The target is a winged helix-turn-helix domain-containing protein from Gammaproteobacteria.

Target sequence: MLDTAAIQHVCFTGDVLRLNPCNNQIDYNGHRCQIKTMPCRLMYLLLQNAGRIISRKTLYKEIWGYDFDPGTKIIEVQVHYLRGLLLALQAALEIRTYRGRGICLQDRINPAAGSAECVGNTDVMR

Starting binder sequence: GPRHMEVDSLEEAERIVEELKRLGKALVEEPFEDLPDILRYVKLEPSDDYEVEVYVFRGSETGKIYVEVEWWRKNQ

Co-folded model of the target and the binder:
Amino acid sequence: MLDTAAIQHVCFTGDVLRLNPCNNQIDYNGHRCQIKTMPCRLMYLLLQNAGRIISRKTLYKEIWGYDFDPGTKIIEVQVHYLRGLLLALQAALEIRTYRGRGICLQDRINPAAGSAECVGNTDVMR
Amino acid sequence: GPRHMEVDSLEEAERIVEELKRLGKALVEEPFEDLPDILRYVKLEPSDDYEVEVYVFRGSETGKIYVEVEWWRKNQ
Repeated sequence: MLDTAAIQHVCFTGDVLRLNPCNNQIDYNGHRCQIKTMPCRLMYLLLQNAGRIISRKTLYKEIWGYDFDPGTKIIEVQVHYLRGLLLALQAALEIRTYRGRGICLQDRINPAAGSAECVGNTDVMR
Repeated sequence: GPRHMEVDSLEEAERIVEELKRLGKALVEEPFEDLPDILRYVKLEPSDDYEVEVYVFRGSETGKIYVEVEWWRKNQ
């Protein structure tokens, strides 16, 4: 079983959020839970691009395979789920909507450092 | 993985939802209160191991109706 393949994660001072896309598990500071498939795919993309805005067009293409933005609320359903998850995990991360641009996974405590200083695949320096 | 369908009408979307409900027990059939543009939502339990969610949306950019089917394996 390749449960560690392509693990994506983001770290900030003393904390680590990890996503294993092989088994749809998310771990934050040892608190592990199983998540739904489509929110998992969204979180994977957000972690790969932590600190950067991902457009709706990119999200539709990468998650659902649409070559266009149909304007449905399916992205918002996934974001709603993930926000509830992050709150339940007490993670100091947020998914912020930038009207007209897309969404971004960023540090809730230091959102002004929204440049991509913390990227997936590596632990965040302290 | 998840399946999406563009359909010609809301009536066709409802027909698809009713066919999917034959997969198992419907657990939730209420729309999302904080996402009012969701036209239809059904959560199904085809087996003890799986849940299926069915959404019907109107695309604001296309005016078309979409049926999105998502499923996931439950923890045991």

Every structure and effect described here is a model's prediction, and none has been measured.

Round 1 makes two binder mutations, D34G and F57A. Predicted affinity for the target is reduced, and the starting design remains the running best. Originally, the binder's loop residue D34 hydrogen-bonds to target H80, while F57, on strand 4, lies against target T72, K73, I74 and V77. The variant has no reliable placement. Both mutations strip away contacting side chains, so either could be responsible.

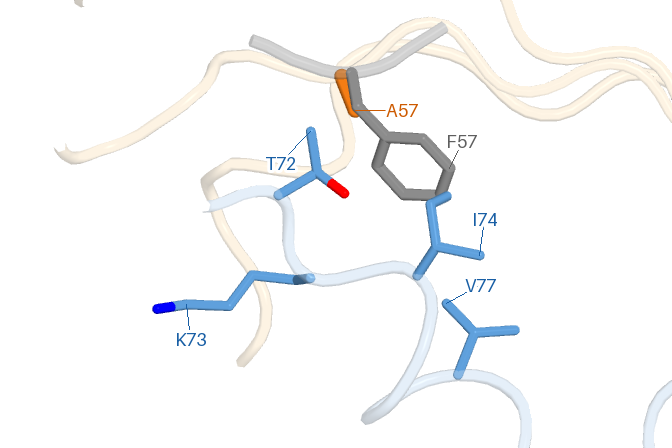
Binder mutation F57A beside target T72, K73, I74 and V77, with the old side chain gray, the new one orange and target residues blue. In every panel, a dashed line is a polar contact in that particular model; only those that persist from model to model count as bonds in the text.

In round 2, incorporating F57M and E61N is predicted to boost affinity, and both are carried forward. Binder M57 keeps the ring's contacts with target T72, K73 and I74 but gives up V77. In the adjoining binder loop, N61 preserves a backbone hydrogen bond to target P70, adds one to the backbone of D69, and reaches G71. Removing a negative charge beside that aspartate may help, though the flexible methionine could also contribute.

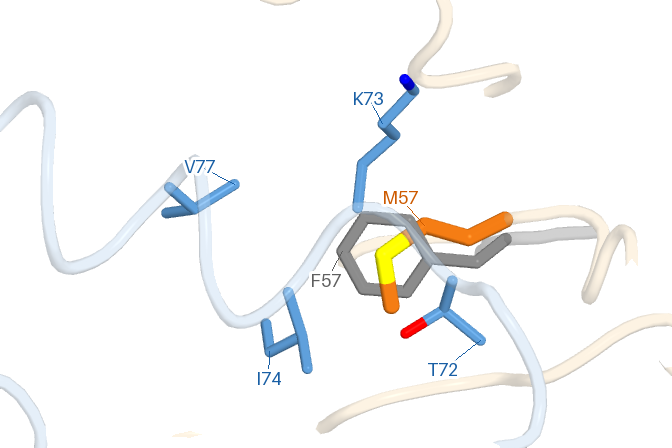
Binder mutation F57M near target T72, K73, I74 and V77.

Round 3 combines D34N, L35S, N61E and Y66V. The short version: likely much worse binding, so the set is dropped. In the running best, binder D34 only grazes target H80, L35 rests on the helix at E76 and V77, and the binder's Y66, on strand 5, covers target P70 and T72. The model cannot place the variant with confidence. Shrinking L35 and Y66 plausibly removes nonpolar surface, while N61E restores the charge near target D69.

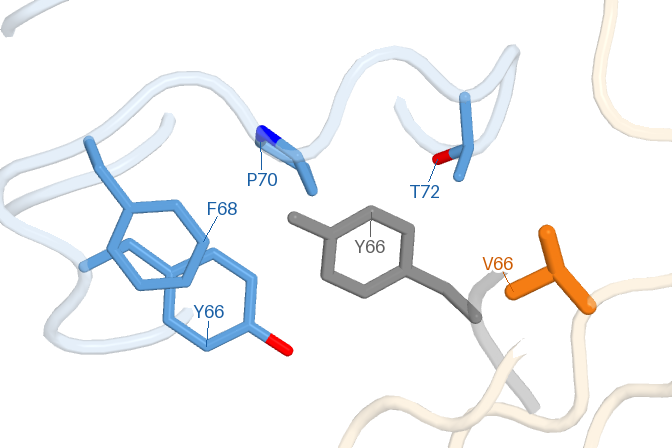
Binder mutation Y66V with target Y66, F68, P70 and T72.

Round 4 tests F32Y alone. In silico, it should leave affinity about the same, and it is not kept. This binder loop residue goes from brushing target V77 to resting against it. However, binder L35 loses V77 and M57 loses target K73, so the contacts seem to be traded with little net gain.

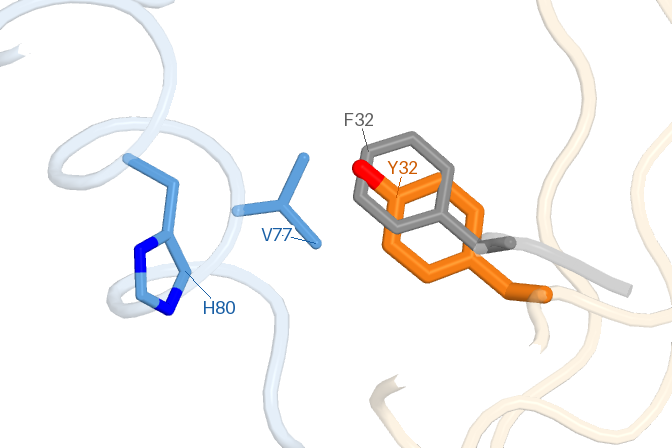
Binder mutation F32Y near target V77 and H80.

Round 5 brings M57F, G59D, S60P and W72R. Predicted affinity is sharply reduced, and the running best stands. No trustworthy complex emerges, but the old contacts suggest hazards. Binder S60 hydrogen-bonds to the backbone of target P70 and G71, and proline lacks an amide hydrogen to donate. Binder G59 sits close to the same loop, where aspartate may crowd it. W72R puts a positive charge where the binder's ring meets target I35 and K36. M57F merely restores the starting residue.

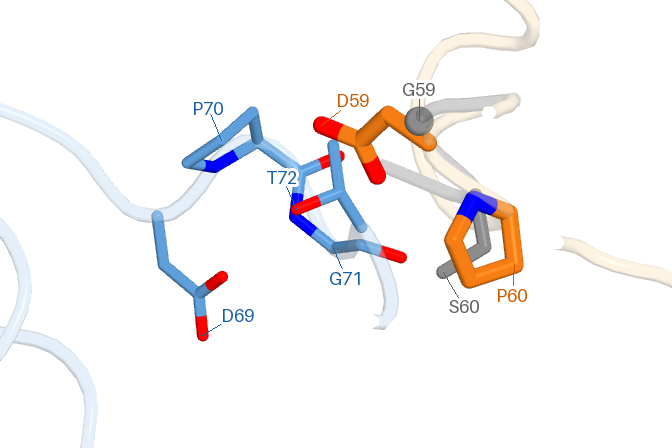
Binder mutations S60P and G59D, overlaid on the earlier pose, with target D69, P70, G71 and T72.

Incorporating S60T and E68R in round 6 is expected to reduce affinity greatly, so neither stays. Beforehand, binder S60 grips the target backbone at P70 and G71, and E68, on strand 5, lies against target I74. Afterwards the docking is uncertain. Threonine's branch may strain the loop, or the longer, oppositely charged arginine may fit poorly beside I74.

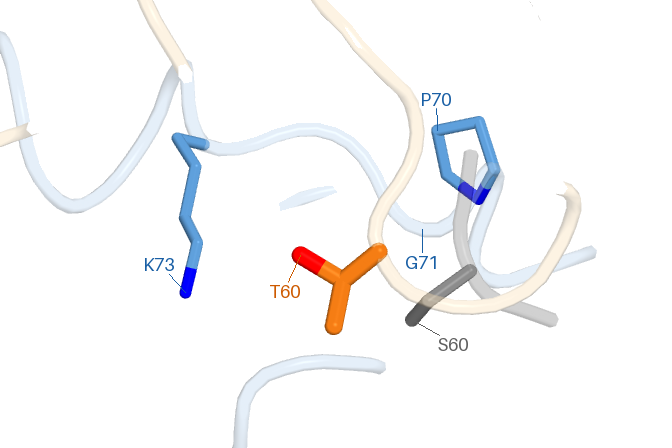
Binder mutation S60T near target P70, G71 and K73.

The short version for round 7, G59W with S60Q: likely far weaker binding, and both are discarded. Again the model finds no convincing arrangement. Even as glycine, binder position 59 skims target P70, G71 and T72, so tryptophan may be too large to let position 60 reach its backbone partners. Glutamine also removes the serine hydroxyl, and its share of the effect is unresolved.

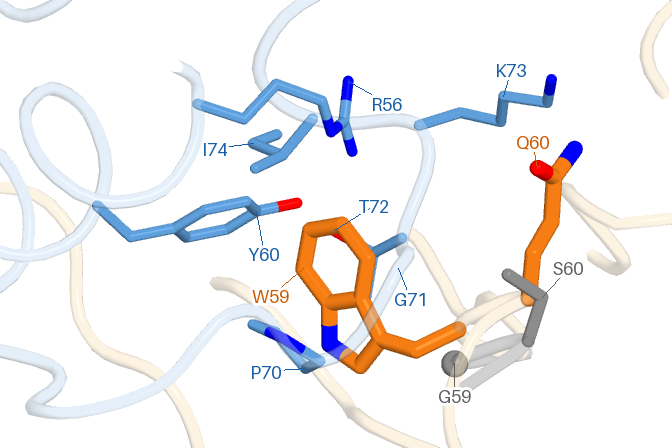
Binder mutations S60Q and G59W, overlaid on the earlier pose, with target R56, Y60 and P70 through I74.

Round 8 pairs M57Y with W72R. In silico, they should lower affinity substantially, and the running best is unchanged. The binder's contacts from M57 to target T72, K73 and I74, and from W72 to I35 and K36, give way to an uncertain placement. Since the starting design accommodates a ring at 57, suspicion leans toward arginine beside the target's lysine, as in round 5. W72R is not tested alone, however.

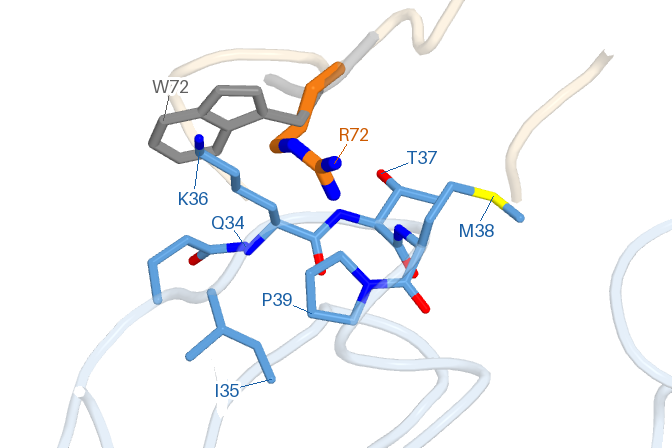
Binder mutation W72R, overlaid on the earlier pose, with target Q34 through P39.

Predicted affinity after round 9's L35W is improved, giving a new running best. The binder's leucine touches target E76 and V77, and tryptophan keeps these while extending to K73 and H80. Binder D37 and M57 lose contact with K73, but the broad ring apparently compensates by covering more of the helix face. Here the gain can be assigned to a single mutation.

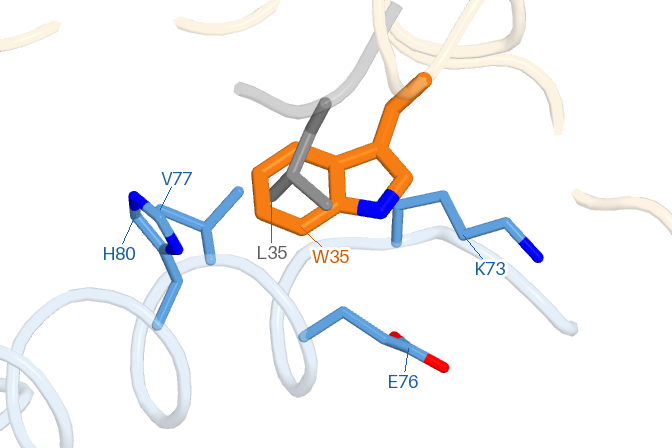
Binder mutation L35W with target K73, E76, V77 and H80.

In round 10, incorporating D37E and T62L is not expected to alter affinity much, and they are set aside. The longer E37 settles against target K73, which D37 only skims, but L62 loses the threonine's hold on target F68 and P70. Elsewhere, binder S60 and N61 each lose a hydrogen bond, while binder E68 gains one to target Y66. Gains and losses appear to balance.

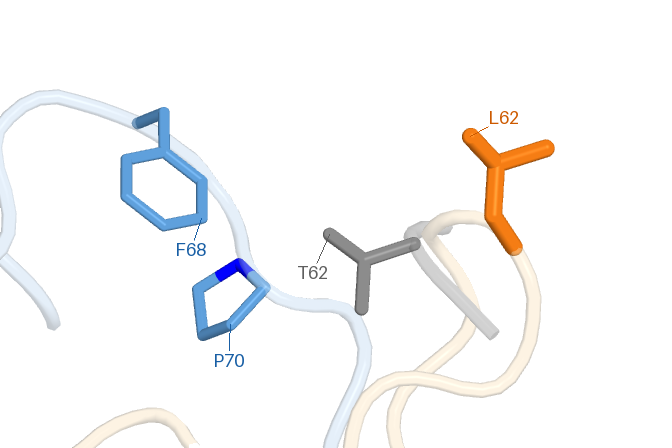
Binder mutation T62L near target F68 and P70.

The short version for G1H, in round 11: likely no change in binding, so glycine stays. Neither residue at the binder's N-terminus engages the target consistently. Binder W72 loses its contact with target I35, with no evident cost.

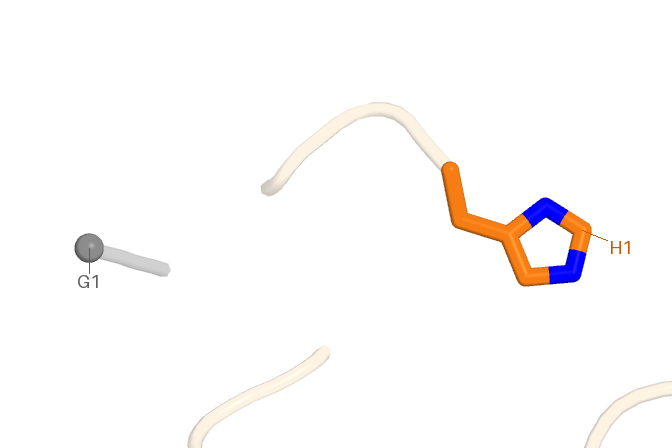
Binder mutation G1H, with the old binder overlaid on the new pose and no target residue close enough to draw.

Round 12 introduces E6D, Y66F, E68D and R73V. In silico, these should lower affinity severely, and none is retained. The variant cannot be docked reliably. Binder E6 and R73 have only marginal contacts to lose, with target Y66 and Q34. More telling, E68 hydrogen-bonds to target W64 and touches I74, which a shorter aspartate may not reach. The binder's Y66, over target P70 and T72, also loses its hydroxyl, so the cause remains open.

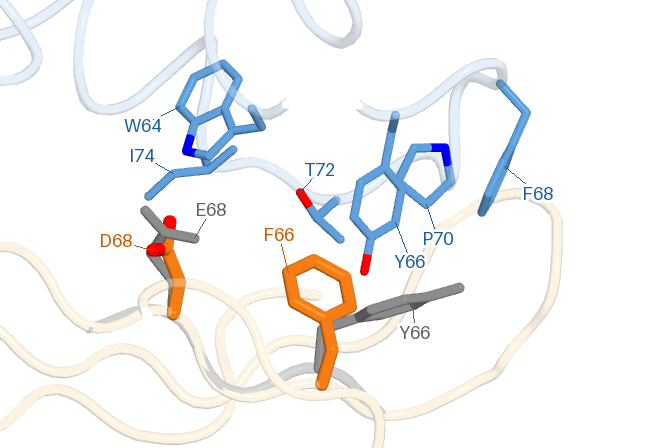
Binder mutations E68D and Y66F, overlaid on the earlier pose, with target W64, Y66, F68, P70, T72 and I74.

After round 13's Y55W and Q76R, predicted affinity is reduced, and the running best holds. On binder strand 4, tryptophan meets the same target residues as tyrosine, I74 and V77, so its bulk finds no new partner. Binder position 76 loses faint contacts with target Q25 and Q34, and W72 loses target I35. These small shifts do not clearly explain the decline.

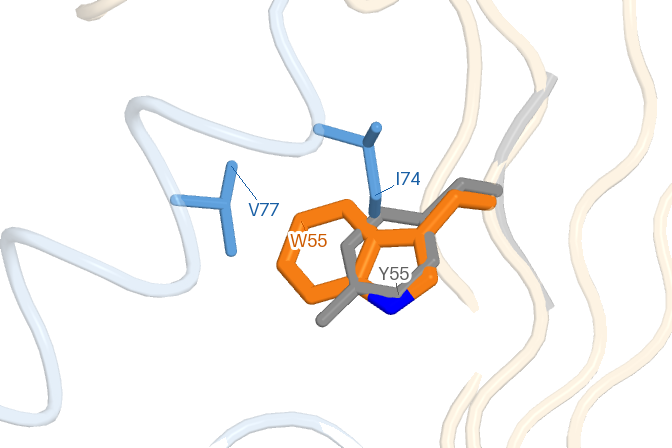
Binder mutation Y55W against target I74 and V77.

Incorporating H4F, M5F, D37W and S60Q in round 14 is predicted to reduce affinity, so they are left behind. Binder F4 extends beyond target W64 and Y66 to Y60, P70 and I74, W37 leans on target K73, and F5 stays peripheral. Yet binder E70 and W71 lose hydrogen bonds to target Q78 and T37, which may outweigh the added contacts. Q60 keeps the backbone pairing with target P70 and G71 but lacks serine's extra bond to G71. That the pairing survives points toward G59W as the larger problem in round 7.

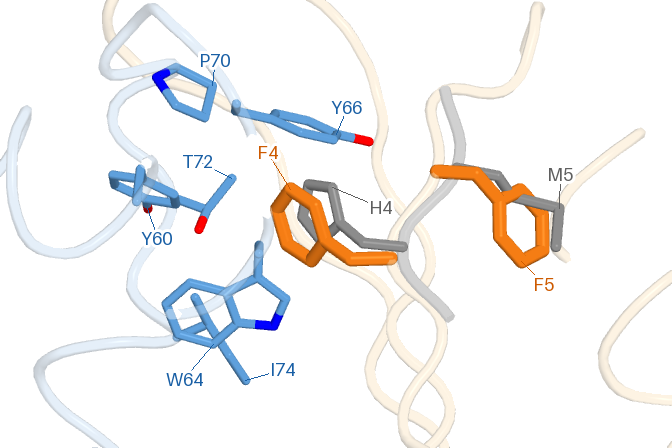
Binder mutations H4F and M5F with target Y60, W64, Y66, P70, T72 and I74.

Round 15 combines F32Y, E33P, E53Q and R73N. The short version: likely better binding, and all four join the running best. Binder Y32 lightly touches target V77, P33 makes no lasting contact, and N73, like the arginine, only grazes target Q34. Binder Q53 actually gives up a salt bridge to target K36. The contacts do not explain the gain, although proline might stiffen the loop leading to binder W35.

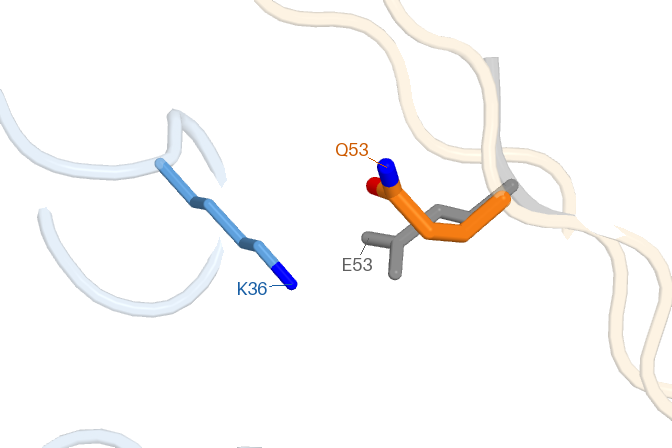
Binder mutation E53Q beside target K36.

In silico, round 16's E30N and Y50I should raise affinity, and both are adopted. Neither binder position, in a loop and on strand 4 respectively, engages the target before or after. Elsewhere, binder E68 switches its hydrogen bond from target W64 to target Y66, binder E70 gains one to W64, and binder H4 loses touch with W64. The benefit may be indirect, arising from how the binder's sheet sits.

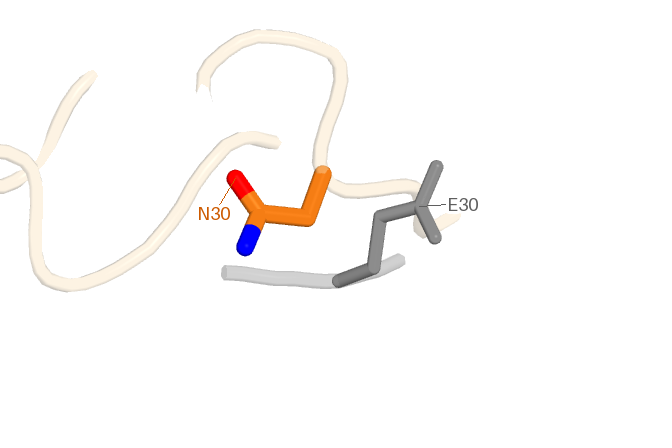
Binder mutation E30N, with no target residue close enough to draw.

Round 17 tries G1H on this newer background. Predicted affinity is essentially unchanged, and the mutation is not kept. Both glycine and histidine only brush target R41. Binder N61 gains a hydrogen bond to target D69 without apparent benefit.

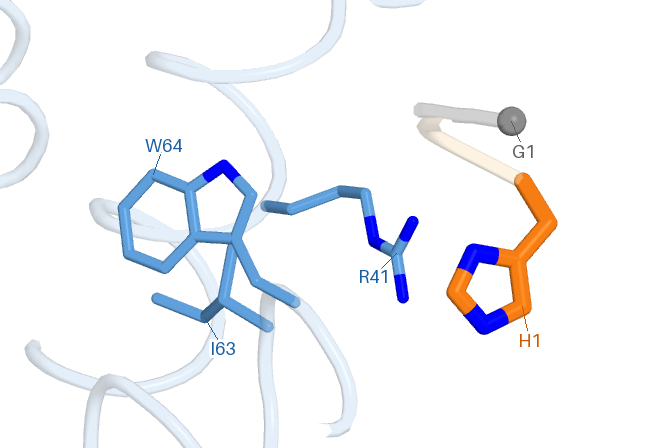
Binder mutation G1H near target R41, I63 and W64.

The overall best is the round 16 design, carrying E30N, F32Y, E33P, L35W, Y50I, E53Q, F57M, E61N and R73N. Its interface is modelled with confidence, and it is predicted to bind far better than the start.

Final binder sequence: GPRHMEVDSLEEAERIVEELKRLGKALVENPYPDWPDILRYVKLEPSDDIEVQVYVMRGSNTGKIYVEVEWWNKNQ

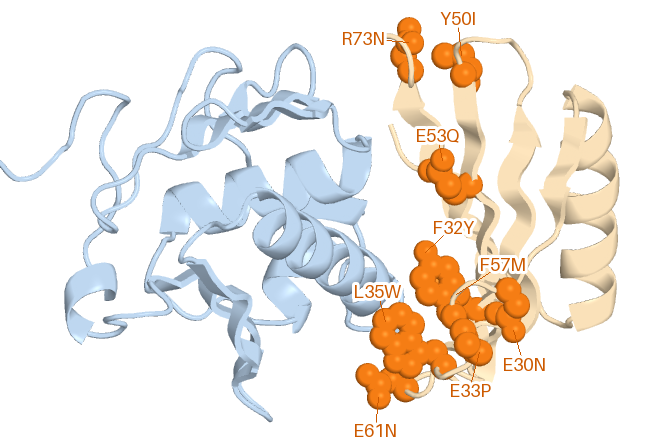
The whole final complex, with the target pale blue, the binder pale orange and side chains that differ from the start as orange spheres.

For this target, the predictions favor broad, largely nonpolar cover over target T72 through V77: tryptophan at binder position 35, the best isolated evidence, supported by tyrosine at 55 and methionine at 57. Along the target's F68 to G71 loop, they favor a compact binder turn of G59, S60, N61 and T62, with 60 and 61 hydrogen-bonding to the target backbone. On binder strand 5, they favor keeping Y66 over target P70 and T72, glutamates at 68 and 70 as hydrogen-bond partners for target Y66, W64 and Q78, and W72 against target I35 and K36. The salt bridge from binder 53 appears dispensable.

The predictions argue against bulk or charge at binder 59, proline at 60, arginine at 68 or 72, a shorter acid at 68, and small side chains at 35, 57 or 66. Each of those warnings comes from combined mutations, so none is established on its own.